# Tuning a nanobody against an Amycolatopsis acyl carrier protein

The target is an acyl carrier protein from Amycolatopsis, possibly a single domain of a larger protein.

Target sequence: MSLTVEKIHADVAELLGCDVAELKPETDLTDLGLDSMRIMGLVEQWRADGADTLEFADLAEQPNLGHWTKILTGNAA

Starting nanobody (VHH): QVQLQESGGGLVQAGGSLRLSCAVSGSSFFILDMDWYRQAPGKQRELVASLDFFGGTKYADSVKGRFTITRDNAKNTVYLQMNSLKPEDTAVYYCHAFLLPRRDYRNYADYWGQGTQVTVSS

Predicted structure:
Amino acid sequence: MSLTVEKIHADVAELLGCDVAELKPETDLTDLGLDSMRIMGLVEQWRADGADTLEFADLAEQPNLGHWTKILTGNAA
Amino acid sequence: QVQLQESGGGLVQAGGSLRLSCAVSGSSFFILDMDWYRQAPGKQRELVASLDFFGGTKYADSVKGRFTITRDNAKNTVYLQMNSLKPEDTAVYYCHAFLLPRRDYRNYADYWGQGTQVTVSS
Repeated sequence: MSLTVEKIHADVAELLGCDVAELKPETDLTDLGLDSMRIMGLVEQWRADGADTLEFADLAEQPNLGHWTKILTGNAA
Repeated sequence: QVQLQESGGGLVQAGGSLRLSCAVSGSSFFILDMDWYRQAPGKQRELVASLDFFGGTKYADSVKGRFTITRDNAKNTVYLQMNSLKPEDTAVYYCHAFLLPRRDYRNYADYWGQGTQVTVSS
């Protein structure tokens, strides 16, 4: 399955055990329990889902969905 | 050749303090997690303190309020400040880390130090 904004949101909500509606683009995901090992889990998962150049630093630099969806969905700008 | 080297162990009286250090040597790494474990004679190794990449900490209930884990990123060193030590804190303390090579962002691995003895006398 290719990565979509919807899948990215669902995967993060499942990982953190929260409702997708709680995930705003600017929310610092570390406030919701994100840690480095969870990021590595997402990197492994999303590489398998087609983001095969994704690296830990790409997600760790800004741990929020606004940033993540831009880098994962081929953000033109 | 990544190595984790603990130091700062020794003999201390009950109520005393020690600071353990764990230095990471080798190639450049992201330090994803740094943990302290301990193992007393005849017991299983147990997690004592954990420090994640974002600075989040976790502690075993038996050490909360007495032990503090910190790091110095410039020195690639993690510390365990141990205050109000009790005889039941006597153990070999091990440093454990998940490290991600900066030049090979795809492969992380866990590493263990050789351990440092802490003995708390009554």

The site is largely helical. Target M37, I39, M40, F56 and A60 offer nonpolar surface, while S36 and the charged D35, E44, R47 and E55 offer polar partners. Numbering runs sequentially along each chain, without an antibody scheme.

Every structure and effect on binding here is a computational prediction, not a measurement. Each variant is compared with the parent sequence, the best design so far, and its mutations carry forward only where stated.

## 1. F30W and D52N

Binder F30, in CDR1, rests on target A57. Binder D52, in CDR2, touches target D35 and hydrogen-bonds to the S36 backbone. The variant shows reduced predicted binding. It has no reliable modelled pose, and the effects of the two mutations cannot be separated.

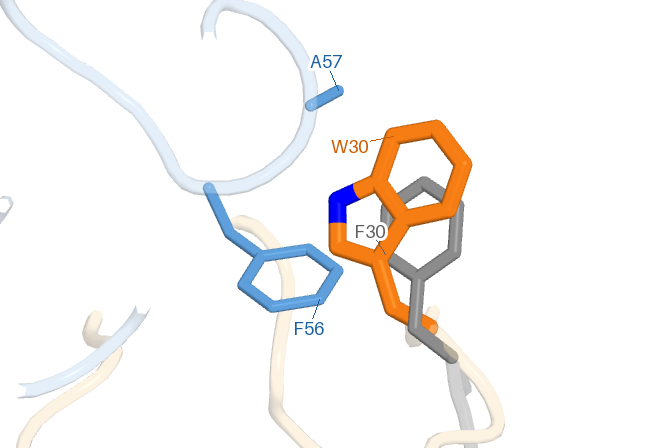
F30W beside target F56 and A57, with the old side chain gray, the new one orange and target residues blue. Dashes in these pictures mark polar contacts in a single prediction; only those that persist from model to model count as bonds in the text.

## 2. Y108I

Binder Y108, in CDR3, lies against target M37 and M40. Under Y108I, the interface is expected to become neither stronger nor weaker. Isoleucine touches both methionines, and binder L100 also reaches M40, which suggests that nonpolar contact here does not require a ring.

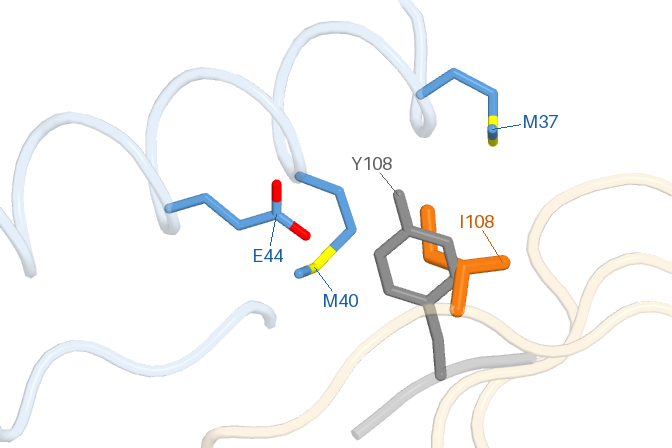
Y108I with target M37, M40 and E44.

## 3. Y105H

Binder Y105, in CDR3, leans on target E55 and makes a backbone hydrogen bond to R47. Against the parent sequence, Y105H is predicted to make a better binder, and it carries forward. Histidine keeps both contacts and adds a hydrogen bond to E55. Its ring nitrogens can donate to a carboxylate, a likely source of the gain.

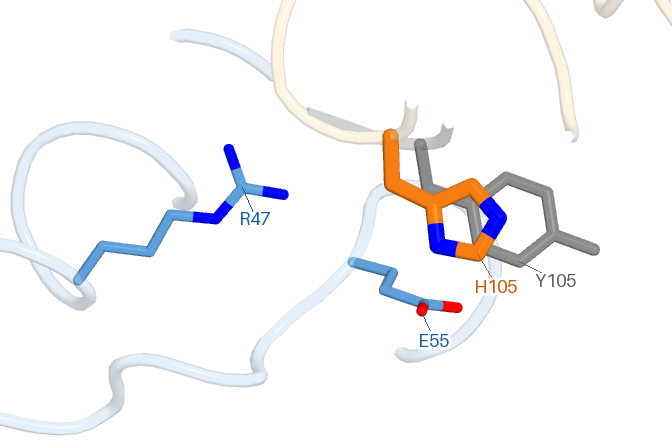
Y105H with target R47 and E55.

## 4. F54V

Binder F54, in CDR2, sits among target T30, D35, I39 and A60. In the presence of F54V, predicted binding appears greatly diminished. No dependable pose emerges, but valine is probably too short to span the patch that the ring covers.

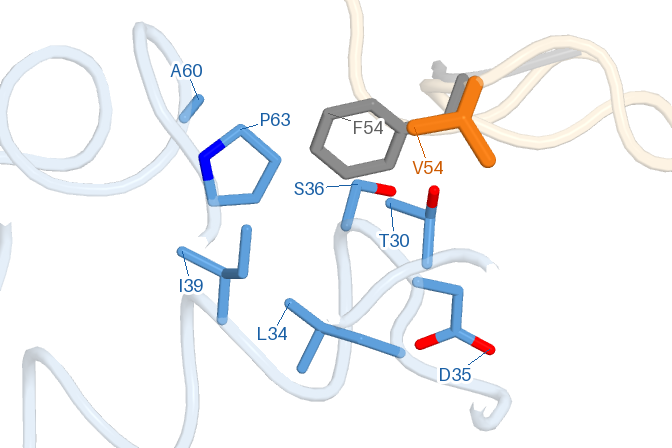
F54V laid onto the parent's pose, with target T30, D35, I39, A60 and P63.

## 5. L32H

Binder L32, in CDR1, contacts target S36, M37 and F56, and its backbone hydrogen-bonds to S36. When introduced into this binder, L32H severely impairs modelled binding. The complex cannot be placed with confidence. A polar ring plausibly fits poorly against methionine and phenylalanine, a very different setting from the one H105 occupies.

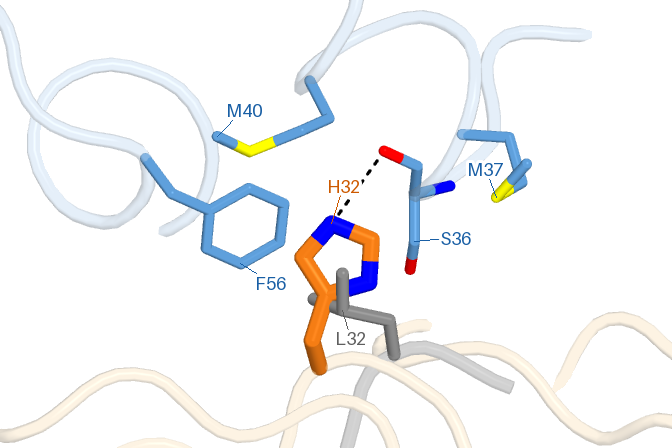
L32H with target S36, M37, M40 and F56.

## 6. F30I

In the current parent sequence, binder F30 touches target F56 and A57. The F30I variant shows improved predicted binding and becomes the parent sequence. Isoleucine keeps only the F56 contact, while binder L32 gains target M40. Contacts with target S36 also rearrange: binder F53 trades packing for a backbone hydrogen bond, F54 gains packing, L32 loses it, and D52 loses a hydrogen bond. The smaller side chain may let the neighboring residues settle better.

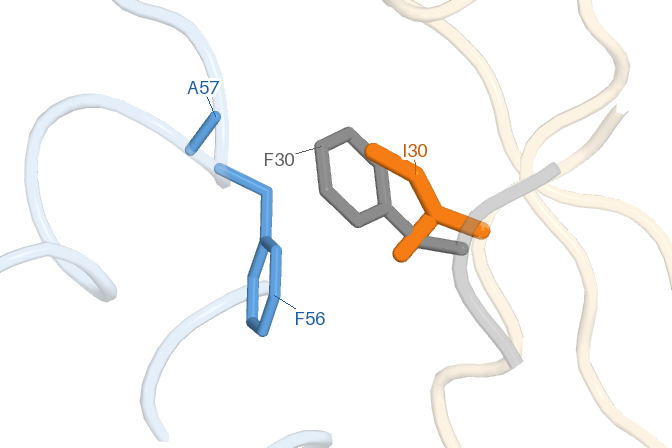
F30I with target F56 and A57.

## 7. D52L and F54W

Binder D52 touches target D35 and S36 and hydrogen-bonds to the S36 backbone. Binder F54 now covers target T30, S36, I39, A60 and P63. Under these mutations, the interface is expected to become much weaker. There is no trustworthy pose to inspect. Leucine cannot make aspartate's side-chain hydrogen bond and tryptophan may be too bulky, so either could be responsible.

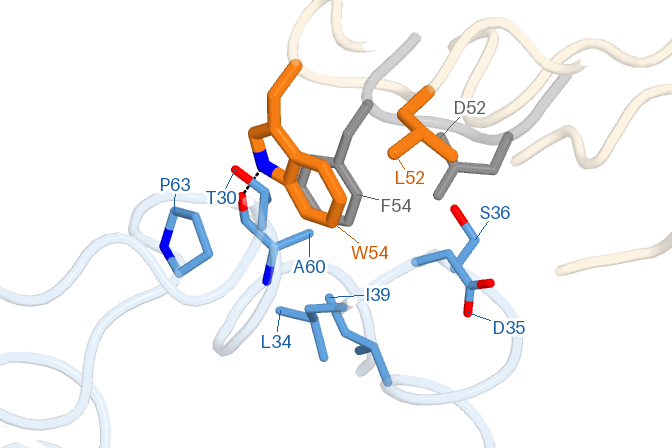
D52L and F54W with target T30, D35, S36, I39, A60 and P63.

## 8. D33Y and F54L

Binder D33, in CDR1, touches target M37, and binder F54 covers the patch around target I39 and A60. This pair is predicted to leave a far poorer binder than the parent sequence. Y33 still touches M37, and L54 meets target T30, L34, D35, I39 and A60. Elsewhere, backbone hydrogen bonds from binder F53 to target S36 and from binder R106 to target R47 disappear, although other S36 contacts form. The binder may be seated differently, but neither mutation is tested alone.

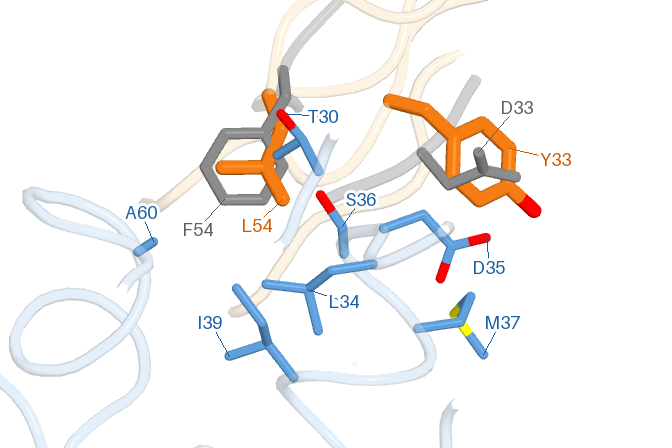
D33Y and F54L with target T30, L34, D35, M37, I39 and A60.

## 9. F54P

This mutation replaces the binder ring that spans target T30, S36, I39, A60 and P63. With F54P present, computed binding appears sharply diminished. No convincing pose results. Proline probably lacks the reach, as valine does, and it may also distort CDR2 by constraining the backbone.

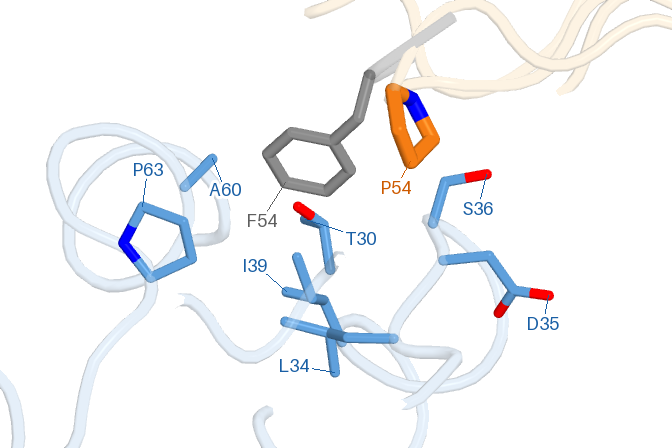
F54P with target T30, S36, I39, A60 and P63.

## 10. F98Y and Y108Q

In CDR3, binder F98 touches target M37, and binder Y108 touches M37 and M40. Introduced together, these mutations impair predicted binding. Y98 keeps M37, while Q108 keeps M40, loses M37 and hydrogen-bonds to target E44. Both mutations add polarity beside the methionines, a cost that the new bond may not repay.

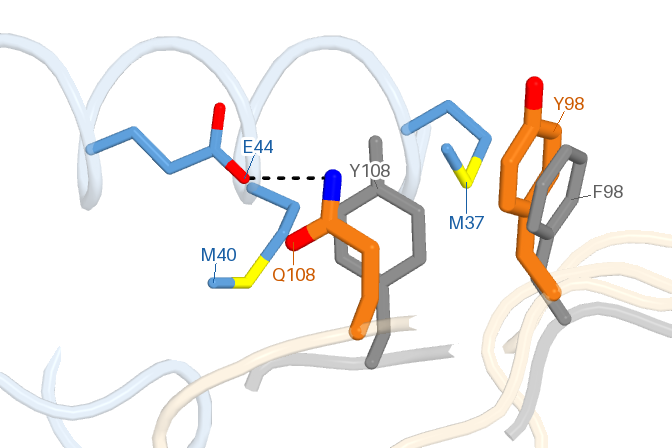
F98Y and Y108Q with target M37, M40 and E44.

## 11. F53E and Y108N

Binder F53, in CDR2, lies on target F56 and A60 and makes a backbone hydrogen bond to S36. Binder Y108 covers target M37 and M40. The variant shows greatly reduced predicted binding. Its pose is uncertain. Each mutation swaps an aromatic ring for a smaller polar group, and either may suit this nonpolar surface poorly.

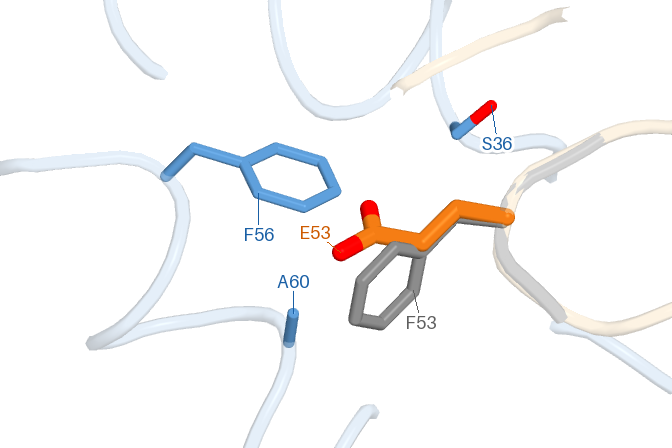
F53E laid onto the parent's pose, with target S36, F56 and A60.

## 12. L32T and F54V

Binder L32 nestles against target M37, M40 and F56, while binder F54 occupies the patch around target I39. Under these mutations, the modelled interface becomes much weaker. No reliable pose is found. F54V was already damaging alone in an earlier parent sequence, so this says little about threonine at position 32.

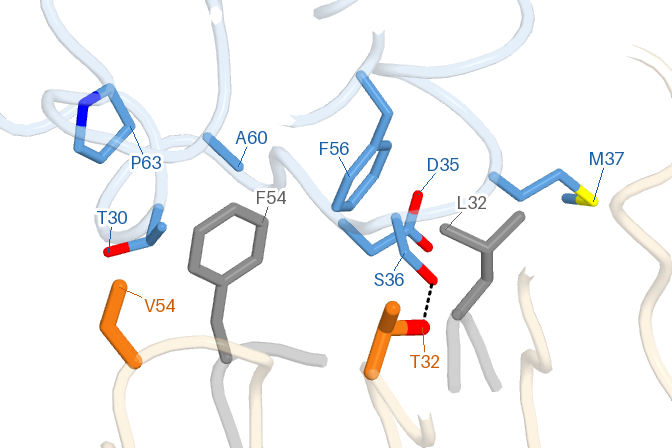
L32T and F54V with target T30, S36, M37, F56 and A60.

## 13. I30F and Y108I

Binder I30 touches target F56, and binder Y108 touches target M37 and M40. Against the parent sequence, the pair is predicted to give a far poorer binder. I108 keeps both methionines and F30 regains target A57. However, binder L32 loses target M40, and binder F53 loses target A60 and its backbone bond to S36, while other S36 contacts return. This largely reverses variant 6. Since Y108I was neutral earlier, I30F is the likelier cause, though the two may interact.

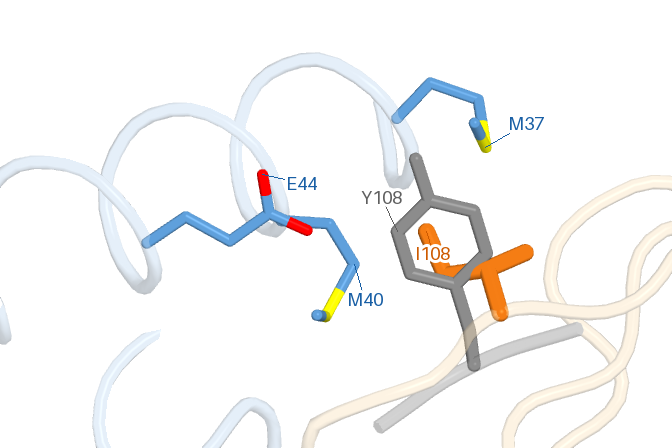
Y108I with target M37, M40 and E44.

## 14. D52N and Y108R

Binder D52 touches target D35 and S36 and bonds to the S36 backbone, while binder Y108 lies on target M37 and M40. In the presence of both mutations, predicted binding appears greatly diminished. N52 retains only D35. R108 keeps M37, loses M40 and forms a salt bridge with target E44. Aspartate's charge suits it to accepting a backbone hydrogen bond, and the salt bridge apparently cannot make up for losing both that bond and the packing.

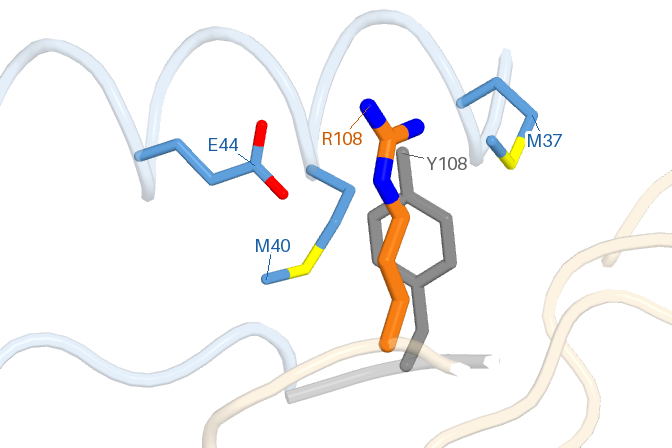
Y108R with target M37, M40 and E44.

## 15. R106P

Binder R106, in CDR3, touches target E55 and the like-charged R47. It also makes a backbone hydrogen bond to R47 and bonds to the backbone of the target's own D52. When introduced, R106P impairs computed binding. Proline retains only the backbone bond to R47. Binder R103 gains a salt bridge with target E55, but binder D104 brings a like charge near that glutamate, and CDR2 loses contacts with target S36 and P63. Proline's rigidity may reshape the loop and shift the binder.

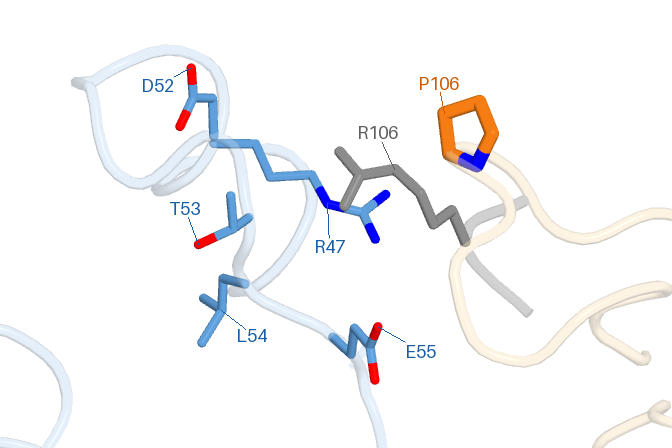
R106P with target R47, D52 and E55.

## 16. D33I and F98R

Binder D33 and F98 both touch target M37. The variant shows improved predicted binding, and both mutations carry forward. I33 and R98 still touch M37. Binder L32 shifts from target M37 to S36 and binder D52 gains a hydrogen bond to S36, while binder F53 and F54 lose their contacts with it. Isoleucine plausibly suits methionine better than a carboxylate does, and arginine can pack through its aliphatic stem, but the credit belongs to the pair.

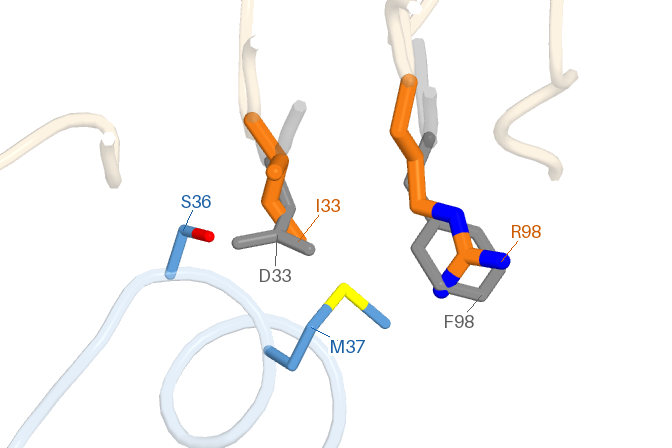
D33I and F98R with target S36 and M37.

## 17. I30A and L32V

Binder I30 and L32 both contact target F56, and L32 also meets target S36 and M40. Under these mutations, the interface is expected to become far weaker. The variant has no well-defined pose. Shortening both side chains probably leaves CDR1 too little bulk to cover F56, though their separate costs are unknown.

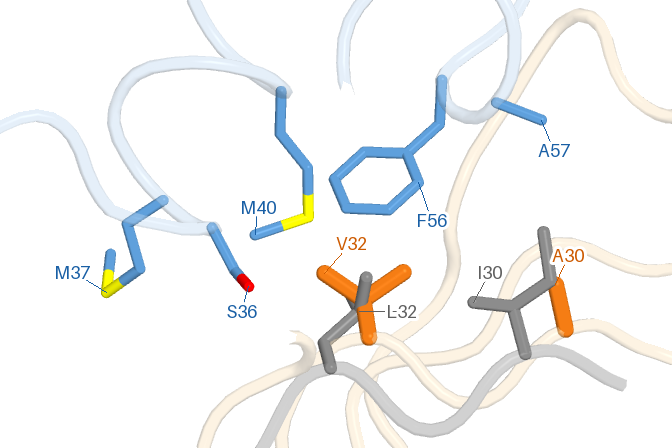
I30A and L32V with target S36, M40 and F56.

## 18. F54L and R106S

Binder F54 covers target T30, D35, I39, A60 and P63, while binder R106 now contacts only target R47. The pair is predicted to leave the binder about as good as the parent sequence. L54 trades P63 for target L34, and S106 only grazes target M40. Leucine seems able to cover this patch, which casts suspicion on D33Y in variant 8. Alternatively, removing the repulsion between the two arginines may mask a cost of F54L.

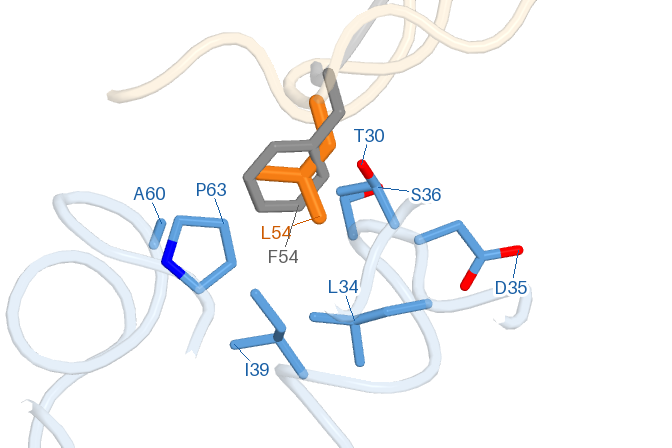
F54L with target T30, L34, D35, I39, A60 and P63.

## 19. D110N

Binder D110, in CDR3, has no consistent contact with the target. In the presence of D110N, predicted binding appears essentially unaffected. Asparagine makes no lasting contact either, which probably explains why removing the charge matters little.

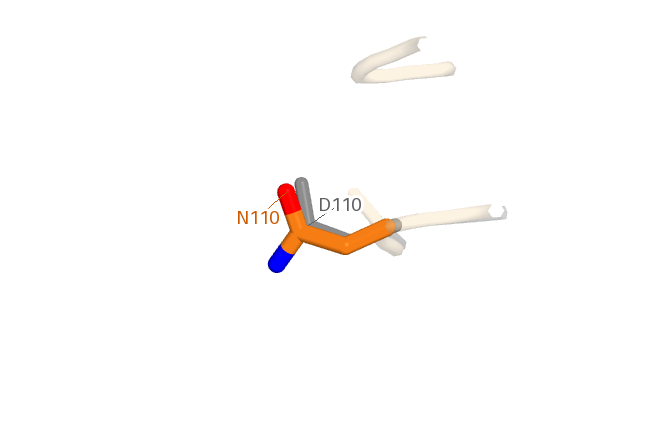
D110N, with no target residue close enough to draw.

## The final design

The best design is variant 16, which carries F30I, D33I, F98R and Y105H. It is predicted to bind far better than the starting nanobody, with moderate confidence in its modelled interface.

Final sequence: QVQLQESGGGLVQAGGSLRLSCAVSGSSFIILIMDWYRQAPGKQRELVASLDFFGGTKYADSVKGRFTITRDNAKNTVYLQMNSLKPEDTAVYYCHARLLPRRDHRNYADYWGQGTQVTVSS

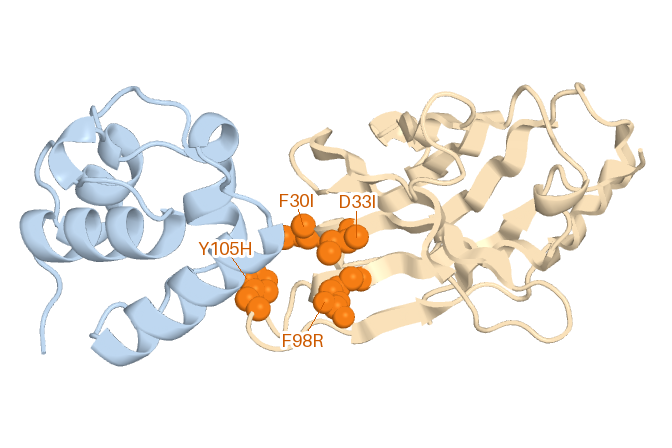
The final complex, with the target pale blue, the binder pale orange and side chains that differ from the start as orange spheres.

## What this target wants from a binder

The predictions favor a well-fitted nonpolar core. Binder I30, L32, F53 and L100 gather around target F56, with isoleucine preferred to phenylalanine at position 30. Binder position 54 needs a hydrophobic side chain long enough to span target T30, I39 and A60: phenylalanine, or possibly leucine. Against target M37, the favored pair is binder I33 with R98, alongside Y108, where isoleucine was tolerated in the starting design.

The favored polar contacts are specific: binder D52 hydrogen-bonds to target S36, and binder H105 to target E55.

The predictions argue against valine or proline at binder position 54, histidine at 32 and proline at 106. Paired mutations also warn, less conclusively, against shrinking 30 and 32, replacing D52, putting a charge at 53, or giving up methionine packing at 108 to reach target E44. A new hydrogen bond or salt bridge has to be weighed against the contacts lost with it.